# A two-helix minibinder against a response regulator receiver protein

The binder covers a patch of strand, helix and loop on a response regulator receiver protein from Desulfovibrionaceae. Nonpolar side chains fill the middle of this surface, and charged ones line its rim.

Target sequence: MSNKEISEMKLLVAEDSRPVMLVLKTYIKQLGIEPEYAESGTVAFDKLSSNKFDLAFMDVHMPEMDGREVVSRVREDGTTIPIIAMTTGDDPELLVSCLDAGYNSFLLKPIQKDELTQIIIKFHKKMN

Starting binder: LRPLIELLEDTPDLIEIAEARGDSEESRARARRFRRIYRGLRPILRRRIREERRRRGGGHHRQ

Co-folded model of the target and the binder:
Amino acid sequence: MSNKEISEMKLLVAEDSRPVMLVLKTYIKQLGIEPEYAESGTVAFDKLSSNKFDLAFMDVHMPEMDGREVVSRVREDGTTIPIIAMTTGDDPELLVSCLDAGYNSFLLKPIQKDELTQIIIKFHKKMN
Amino acid sequence: LRPLIELLEDTPDLIEIAEARGDSEESRARARRFRRIYRGLRPILRRRIREERRRRGGGHHRQ
């Protein structure tokens, strides 16, 4: 088995809301992970295109470039890492549209620490 | 089809997490949101499985 520690995961967090970003930073750093951040869909696309990540959390609704558009484009470019939608909506049709664009799972805003932690642990386990 | 199956397999864990927080209205409301998602995804998955089977099960046409 791989023995990559959870603290060694390379995470990207794409979120345009500074208060939400600060909360996410706090939760993720408690796992020993120093995530990279993207404040827009364009920055998220650029980072996913040029860097290697193990897992990404991406807001669905970002200005200029919607998260579903970002995800669809990186999948066309061959990106295969898990990408987790962050959304305020609990509409099943919206969630299906995210999956169709290439997201792998979701978190509901406001993001809860235990739910975020569980999803990081789940995908860490899958990679090991 | 597979991402939807995996999402449905994971959603009960989210319900359990939300319910374990206790009996506050916030915790119950969150669990209700996840239950609504779960209940809504199931018929969508069933519909997609049926459509996939019709395309391939209509494979009686593939001779």

Structures and outcomes alike are computed rather than measured, with each effect drawn from a comparison of modelled interfaces. Every mutation is made in the running best, initially the starting binder, and residues are the binder's unless assigned to the target.

## The acidic rim

What does p.Arg33Met do in helix 2?

Prediction: It is tolerated, and the starting binder stays. Arginine forms a salt bridge with target Asp90 and a hydrogen bond to the backbone of target Thr88. Methionine loses both but still lies against target Asp90 and Leu108, suggesting that the polar bonds add little.

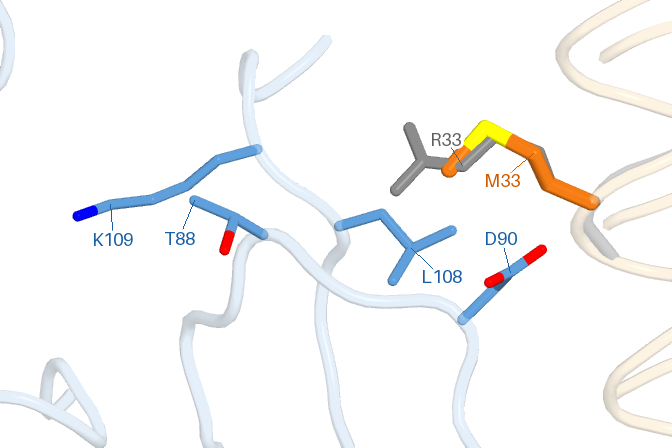
The site of p.Arg33Met, with the old side chain gray, the new one orange, and target Thr88, Asp90 and Leu108 blue. Here and below, any dashes link polar atoms that lie close in one sampled model; some don't hold up in repeat predictions, and the text doesn't count them.

How does p.Arg21Tyr fare in helix 1?

Prediction: The mutant scores below the running best. Arginine pairs with target Asp114 and Glu115 and touches target Gln112, whereas neutral tyrosine only grazes Asp114. This acidic spot appears to favor a positive charge.

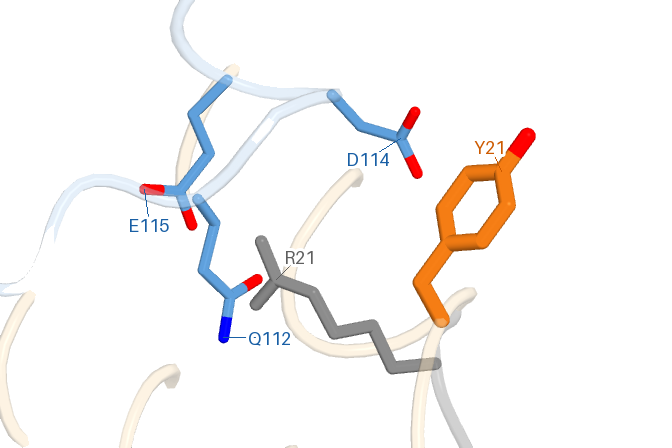
Mutation p.Arg21Tyr with target Gln112, Asp114 and Glu115.

What follows from p.Arg33Trp?

Prediction: It is damaging. Tryptophan gives up arginine's polar bonds and spreads across target Gly89, Asp90, Phe106 and Leu108. Nearby Ile37 loses target Phe106 and gains target Pro92, while Leu7 and Ile17 also shed contacts. Since methionine does without the same bonds, the bulky ring is the likelier cause.

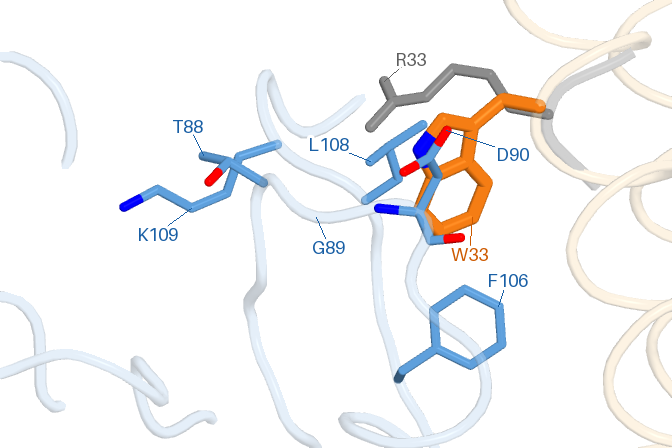
Mutation p.Arg33Trp with target Gly89, Asp90, Phe106 and Leu108.

How does p.Arg33Val compare?

Prediction: It scores about level with the starting binder, which remains the running best. Valine reaches target Asp90 and Leu108, although Ile37 loses touch with the latter. A small, uncharged side chain seems sufficient here.

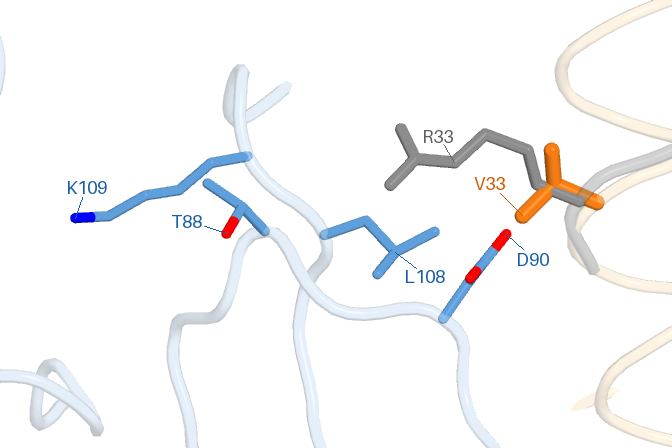
Mutation p.Arg33Val with target Thr88, Asp90 and Leu108.

## The inward faces of the helices

What is the effect of p.Ile17Leu in helix 1?

Prediction: The change is advantageous and is carried forward. Isoleucine rests against target Asp114 and Gln118, and leucine against target Asp114 and Glu115. Moving the branch farther from the backbone may improve the fit along this target helix.

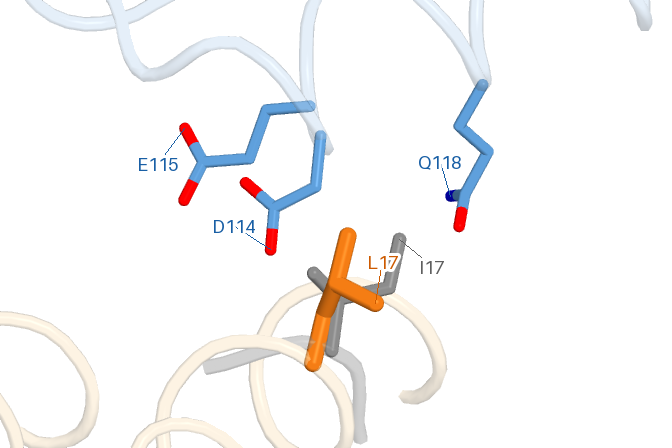
Mutation p.Ile17Leu with target Asp114, Glu115 and Gln118.

What happens with p.Thr11Val, also in helix 1?

Prediction: This mutant scores above the running best and replaces it. Threonine has no lasting contact with the target, but valine meets target Phe106, and neighboring Asp10 gains a hydrogen bond to target Ser105. Exchanging a hydroxyl for a methyl group plausibly suits the aromatic ring.

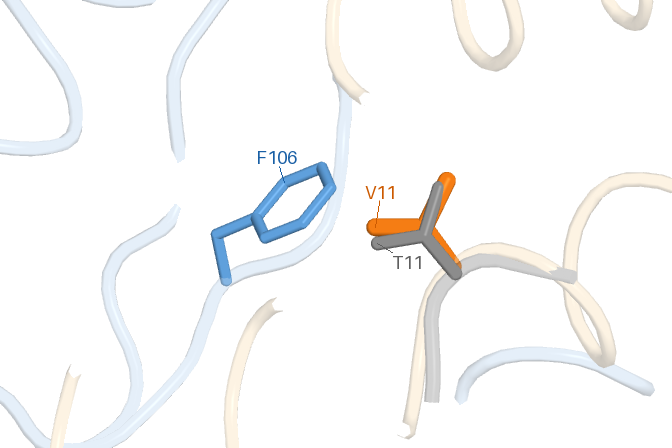
Mutation p.Thr11Val with target Phe106.

How does p.Pro12Ala/p.Arg33Thr/p.Arg53His fare across the two helices?

Prediction: The combination is advantageous, and all three mutations are kept. Positions 12 and 53 make no consistent target contact before or after. Thr33 retains only packing against target Asp90, while Leu7 loses target Ser105 and Arg21 loses target Gln112. These contacts do not explain the gain. Removing proline may steady helix 1, but no single mutation can be credited.

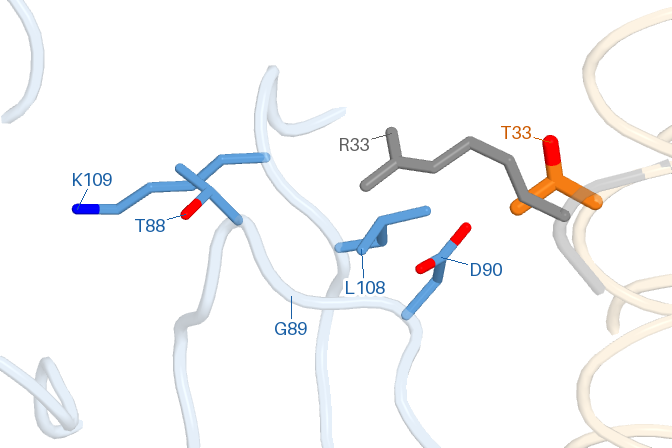
Mutation p.Arg33Thr with target Thr88, Asp90 and Leu108.

What comes of p.Leu7Tyr/p.Arg30Ser/p.Arg48Lys?

Prediction: The mutant scores far below the running best. In helix 1, tyrosine keeps leucine's partners, target Leu99 and Phe106, and adds target Leu95, Asn104 and Ser105, but Leu14 loses target Phe106. In helix 2, serine forfeits all of Arg30's contacts, including hydrogen bonds to the target backbone at Leu108 and Pro110 and a salt bridge to target Glu115. Lys48 drops the bridge to target Asp100 and merely brushes target Val96. The lost polar links may outweigh the added packing, though the effects cannot be separated.

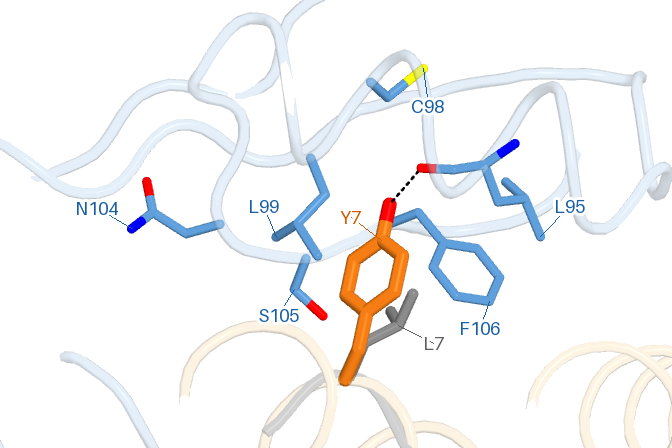
Mutation p.Leu7Tyr with target Leu95, Leu99, Asn104, Ser105 and Phe106.

What does p.Asp10Gly/p.Asp13Pro/p.Leu17Pro do in helix 1?

Prediction: It is damaging. Position 10 releases target Ser105 and Lys122, position 13 loses a faint contact with target Gln118, and position 17 leaves target Asp114, Glu115 and Gln118. Leu14 also parts from target Phe106. Glycine and proline tend to destabilize helices, which may compound these losses.

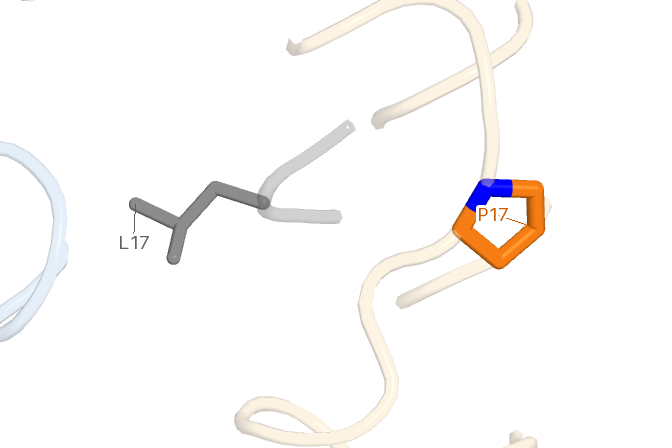
Mutation p.Leu17Pro, with the old binder laid onto the new pose and no target residue near enough to draw.

## The nonpolar patch and its surroundings

How does p.Leu4Arg fare near the start of helix 1?

Prediction: It scores below the running best. Leucine sits against target Leu99, which arginine hardly reaches. A new contact between Leu41 and target Leu95 apparently cannot make up for that hydrophobic pairing.

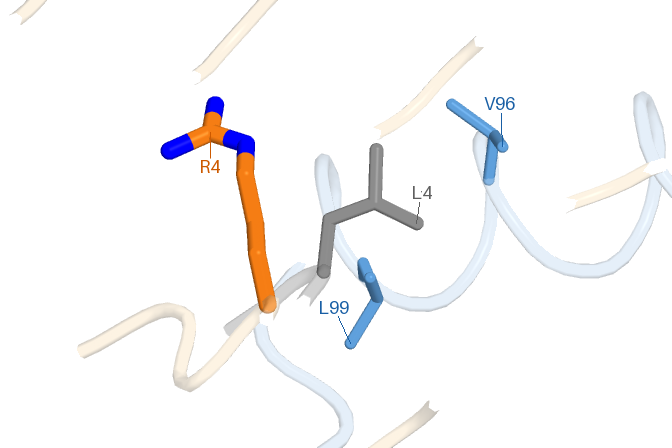
Mutation p.Leu4Arg with target Val96 and Leu99.

What about p.Leu14Met, midway along the same helix?

Prediction: The mutation is tolerated but not adopted. Methionine keeps leucine's contact with target Phe106 and exchanges target Glu115 for Ile119. Either nonpolar side chain seems able to cover the ring.

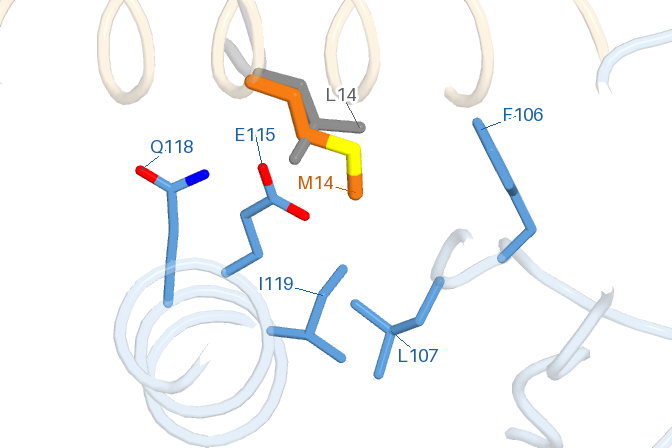
Mutation p.Leu14Met with target Phe106, Glu115 and Ile119.

What follows from p.Ile49Thr in helix 2?

Prediction: The effect is neutral, so the running best stands. Neither residue has a stable target contact, which probably explains why the added polarity matters little.

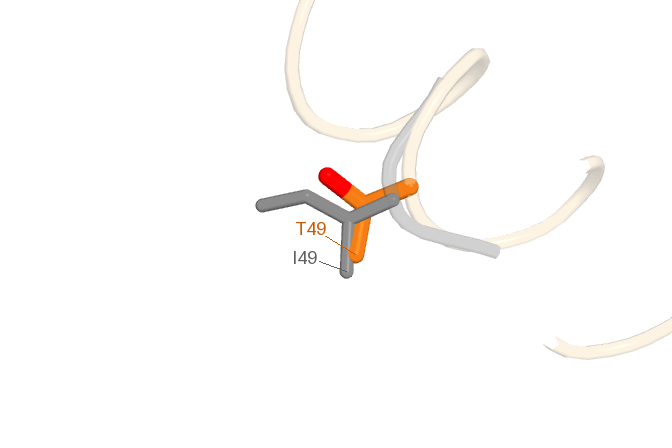
Mutation p.Ile49Thr, with no target residue near enough to draw.

How does p.Gly40Ile fare in that helix?

Prediction: It is damaging. Glycine scarcely meets target Pro92, while isoleucine settles against it, and Pro3 and Arg21 gain contacts too. The contacts do not account for the decline, although a branched side chain might fit awkwardly in this gap.

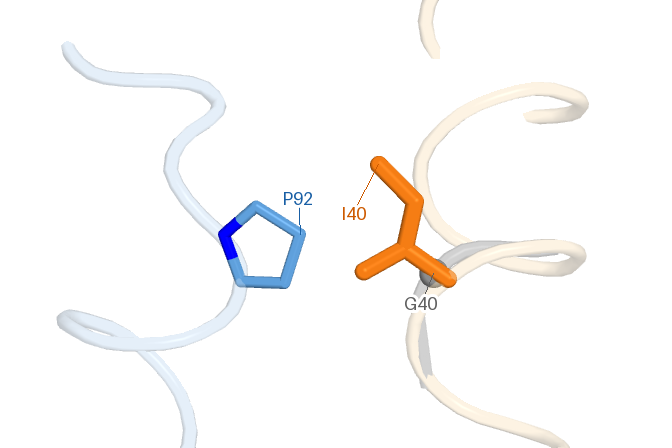
Mutation p.Gly40Ile with target Pro92.

## The polar edges and helix 2

What is the effect of p.Glu6Arg in helix 1?

Prediction: The charge reversal is tolerated, without being kept. Glutamate only skims target Lys126 in the running best, and arginine puts a like charge nearby. Flexible side chains at the edge may leave water room to screen the repulsion.

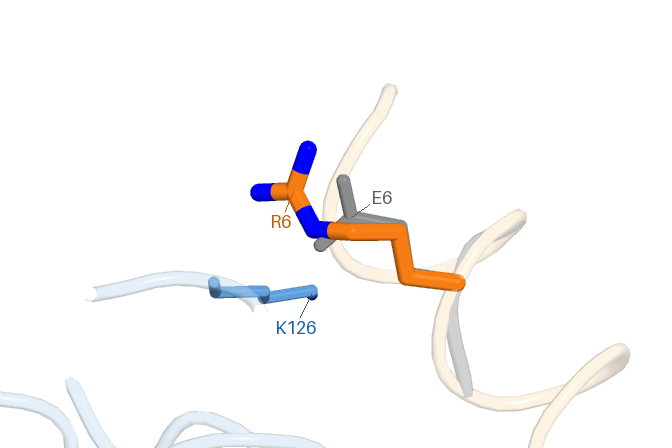
Mutation p.Glu6Arg with target Lys126.

What happens with p.Asp10Pro/p.Glu26Lys/p.Ile37His?

Prediction: The combination is severely damaging. In the running best, Asp10 bonds to target Ser105 and Lys122, Glu26 lightly touches target Gln112, and Ile37 lies against target Asp90, Leu95 and Phe106. The mutant cannot be placed reliably on the target, so its contacts are unknown. Proline in helix 1 and polar histidine facing the nonpolar patch are both plausible causes.

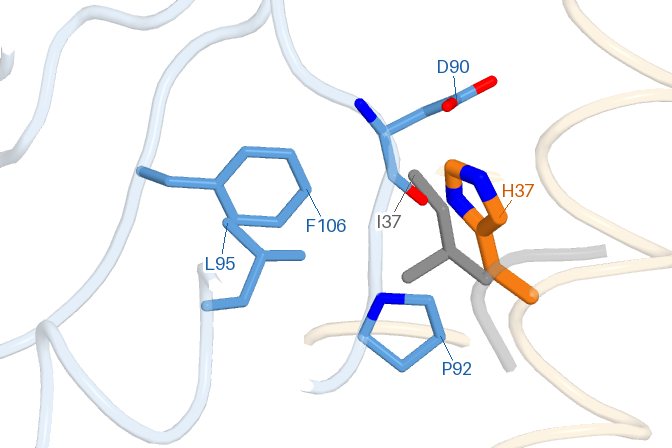
Mutation p.Ile37His, with the mutant laid onto the earlier pose beside target Asp90, Pro92, Leu95 and Phe106.

How does p.Asp13Thr compare in helix 1?

Prediction: It scores about the same as the running best, which is retained. Threonine turns a marginal contact with target Gln118 into fuller packing, but this edge contact appears to count for little.

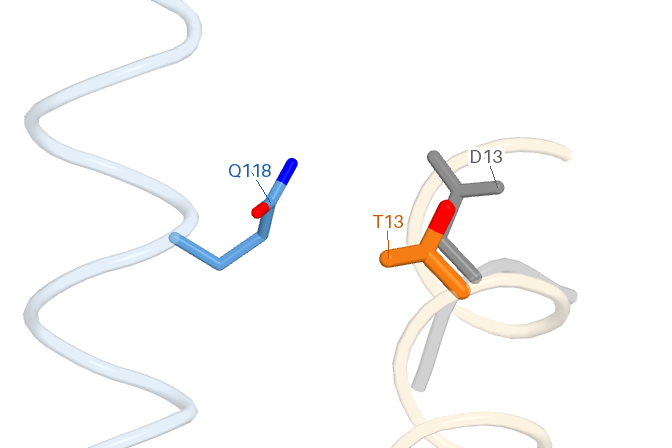
Mutation p.Asp13Thr with target Gln118.

What does p.Thr33Ile do in helix 2?

Prediction: It is tolerated, and threonine stays. Isoleucine keeps target Asp90 and regains target Leu108 without evident benefit, consistent with a position that accepts varied side chains less bulky than tryptophan.

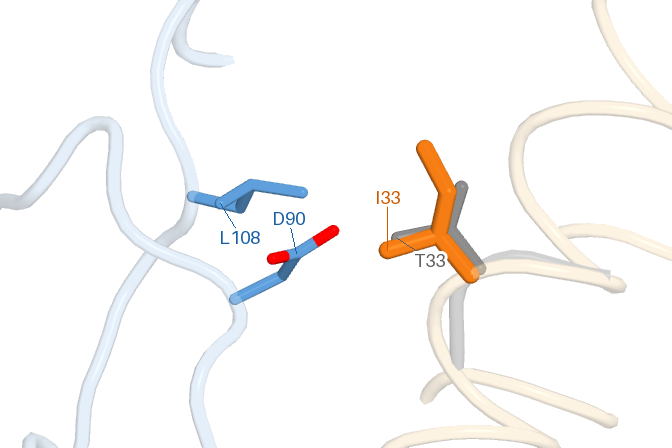
Mutation p.Thr33Ile with target Asp90 and Leu108.

## The whole interface

The best design overall carries p.Thr11Val/p.Pro12Ala/p.Ile17Leu/p.Arg33Thr/p.Arg53His. It scores far above the starting binder, and its interface is predicted with confidence.

Final binder: LRPLIELLEDVADLIELAEARGDSEESRARARTFRRIYRGLRPILRRRIREEHRRRGGGHHRQ

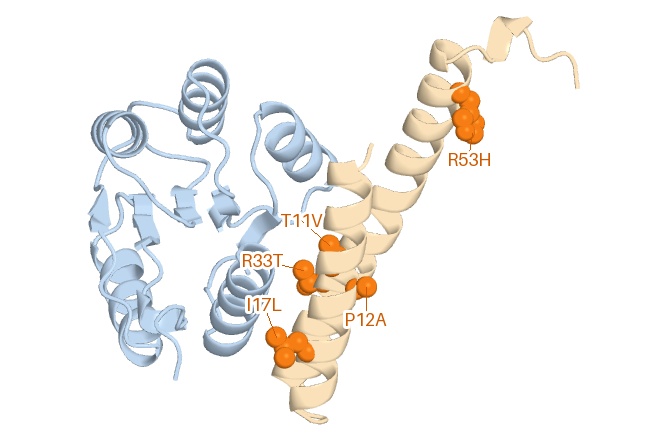
The final complex, with the target pale blue, the binder pale orange, and side chains that differ from the start shown as orange spheres.

The predictions favor a nonpolar cluster around target Phe106, supplied by Leu7, Val11, Leu14, Phe34 and Ile37, with methionine also acceptable at 14. Leu4 extends this cover to target Leu99, and Leu41 and Ile44 extend it to target Pro92. Single mutations support valine over threonine at 11, leucine over isoleucine at 17, and leucine over arginine at 4.

At the rim, the models favor complementary charges, most clearly Arg21 beside target Asp114 and Glu115. Arg30, Arg36, Arg48 and Asp10 pair with target Glu115, Asp90, Asp100 and Lys122, respectively, though none is tested alone. Positions 6, 13, 33 and 49 allow some variation.

The predictions argue against tyrosine at 21, tryptophan at 33 and isoleucine in place of Gly40. Combined mutations also suggest avoiding helix breakers along the contact face of helix 1 and keeping the polar links of helix 2.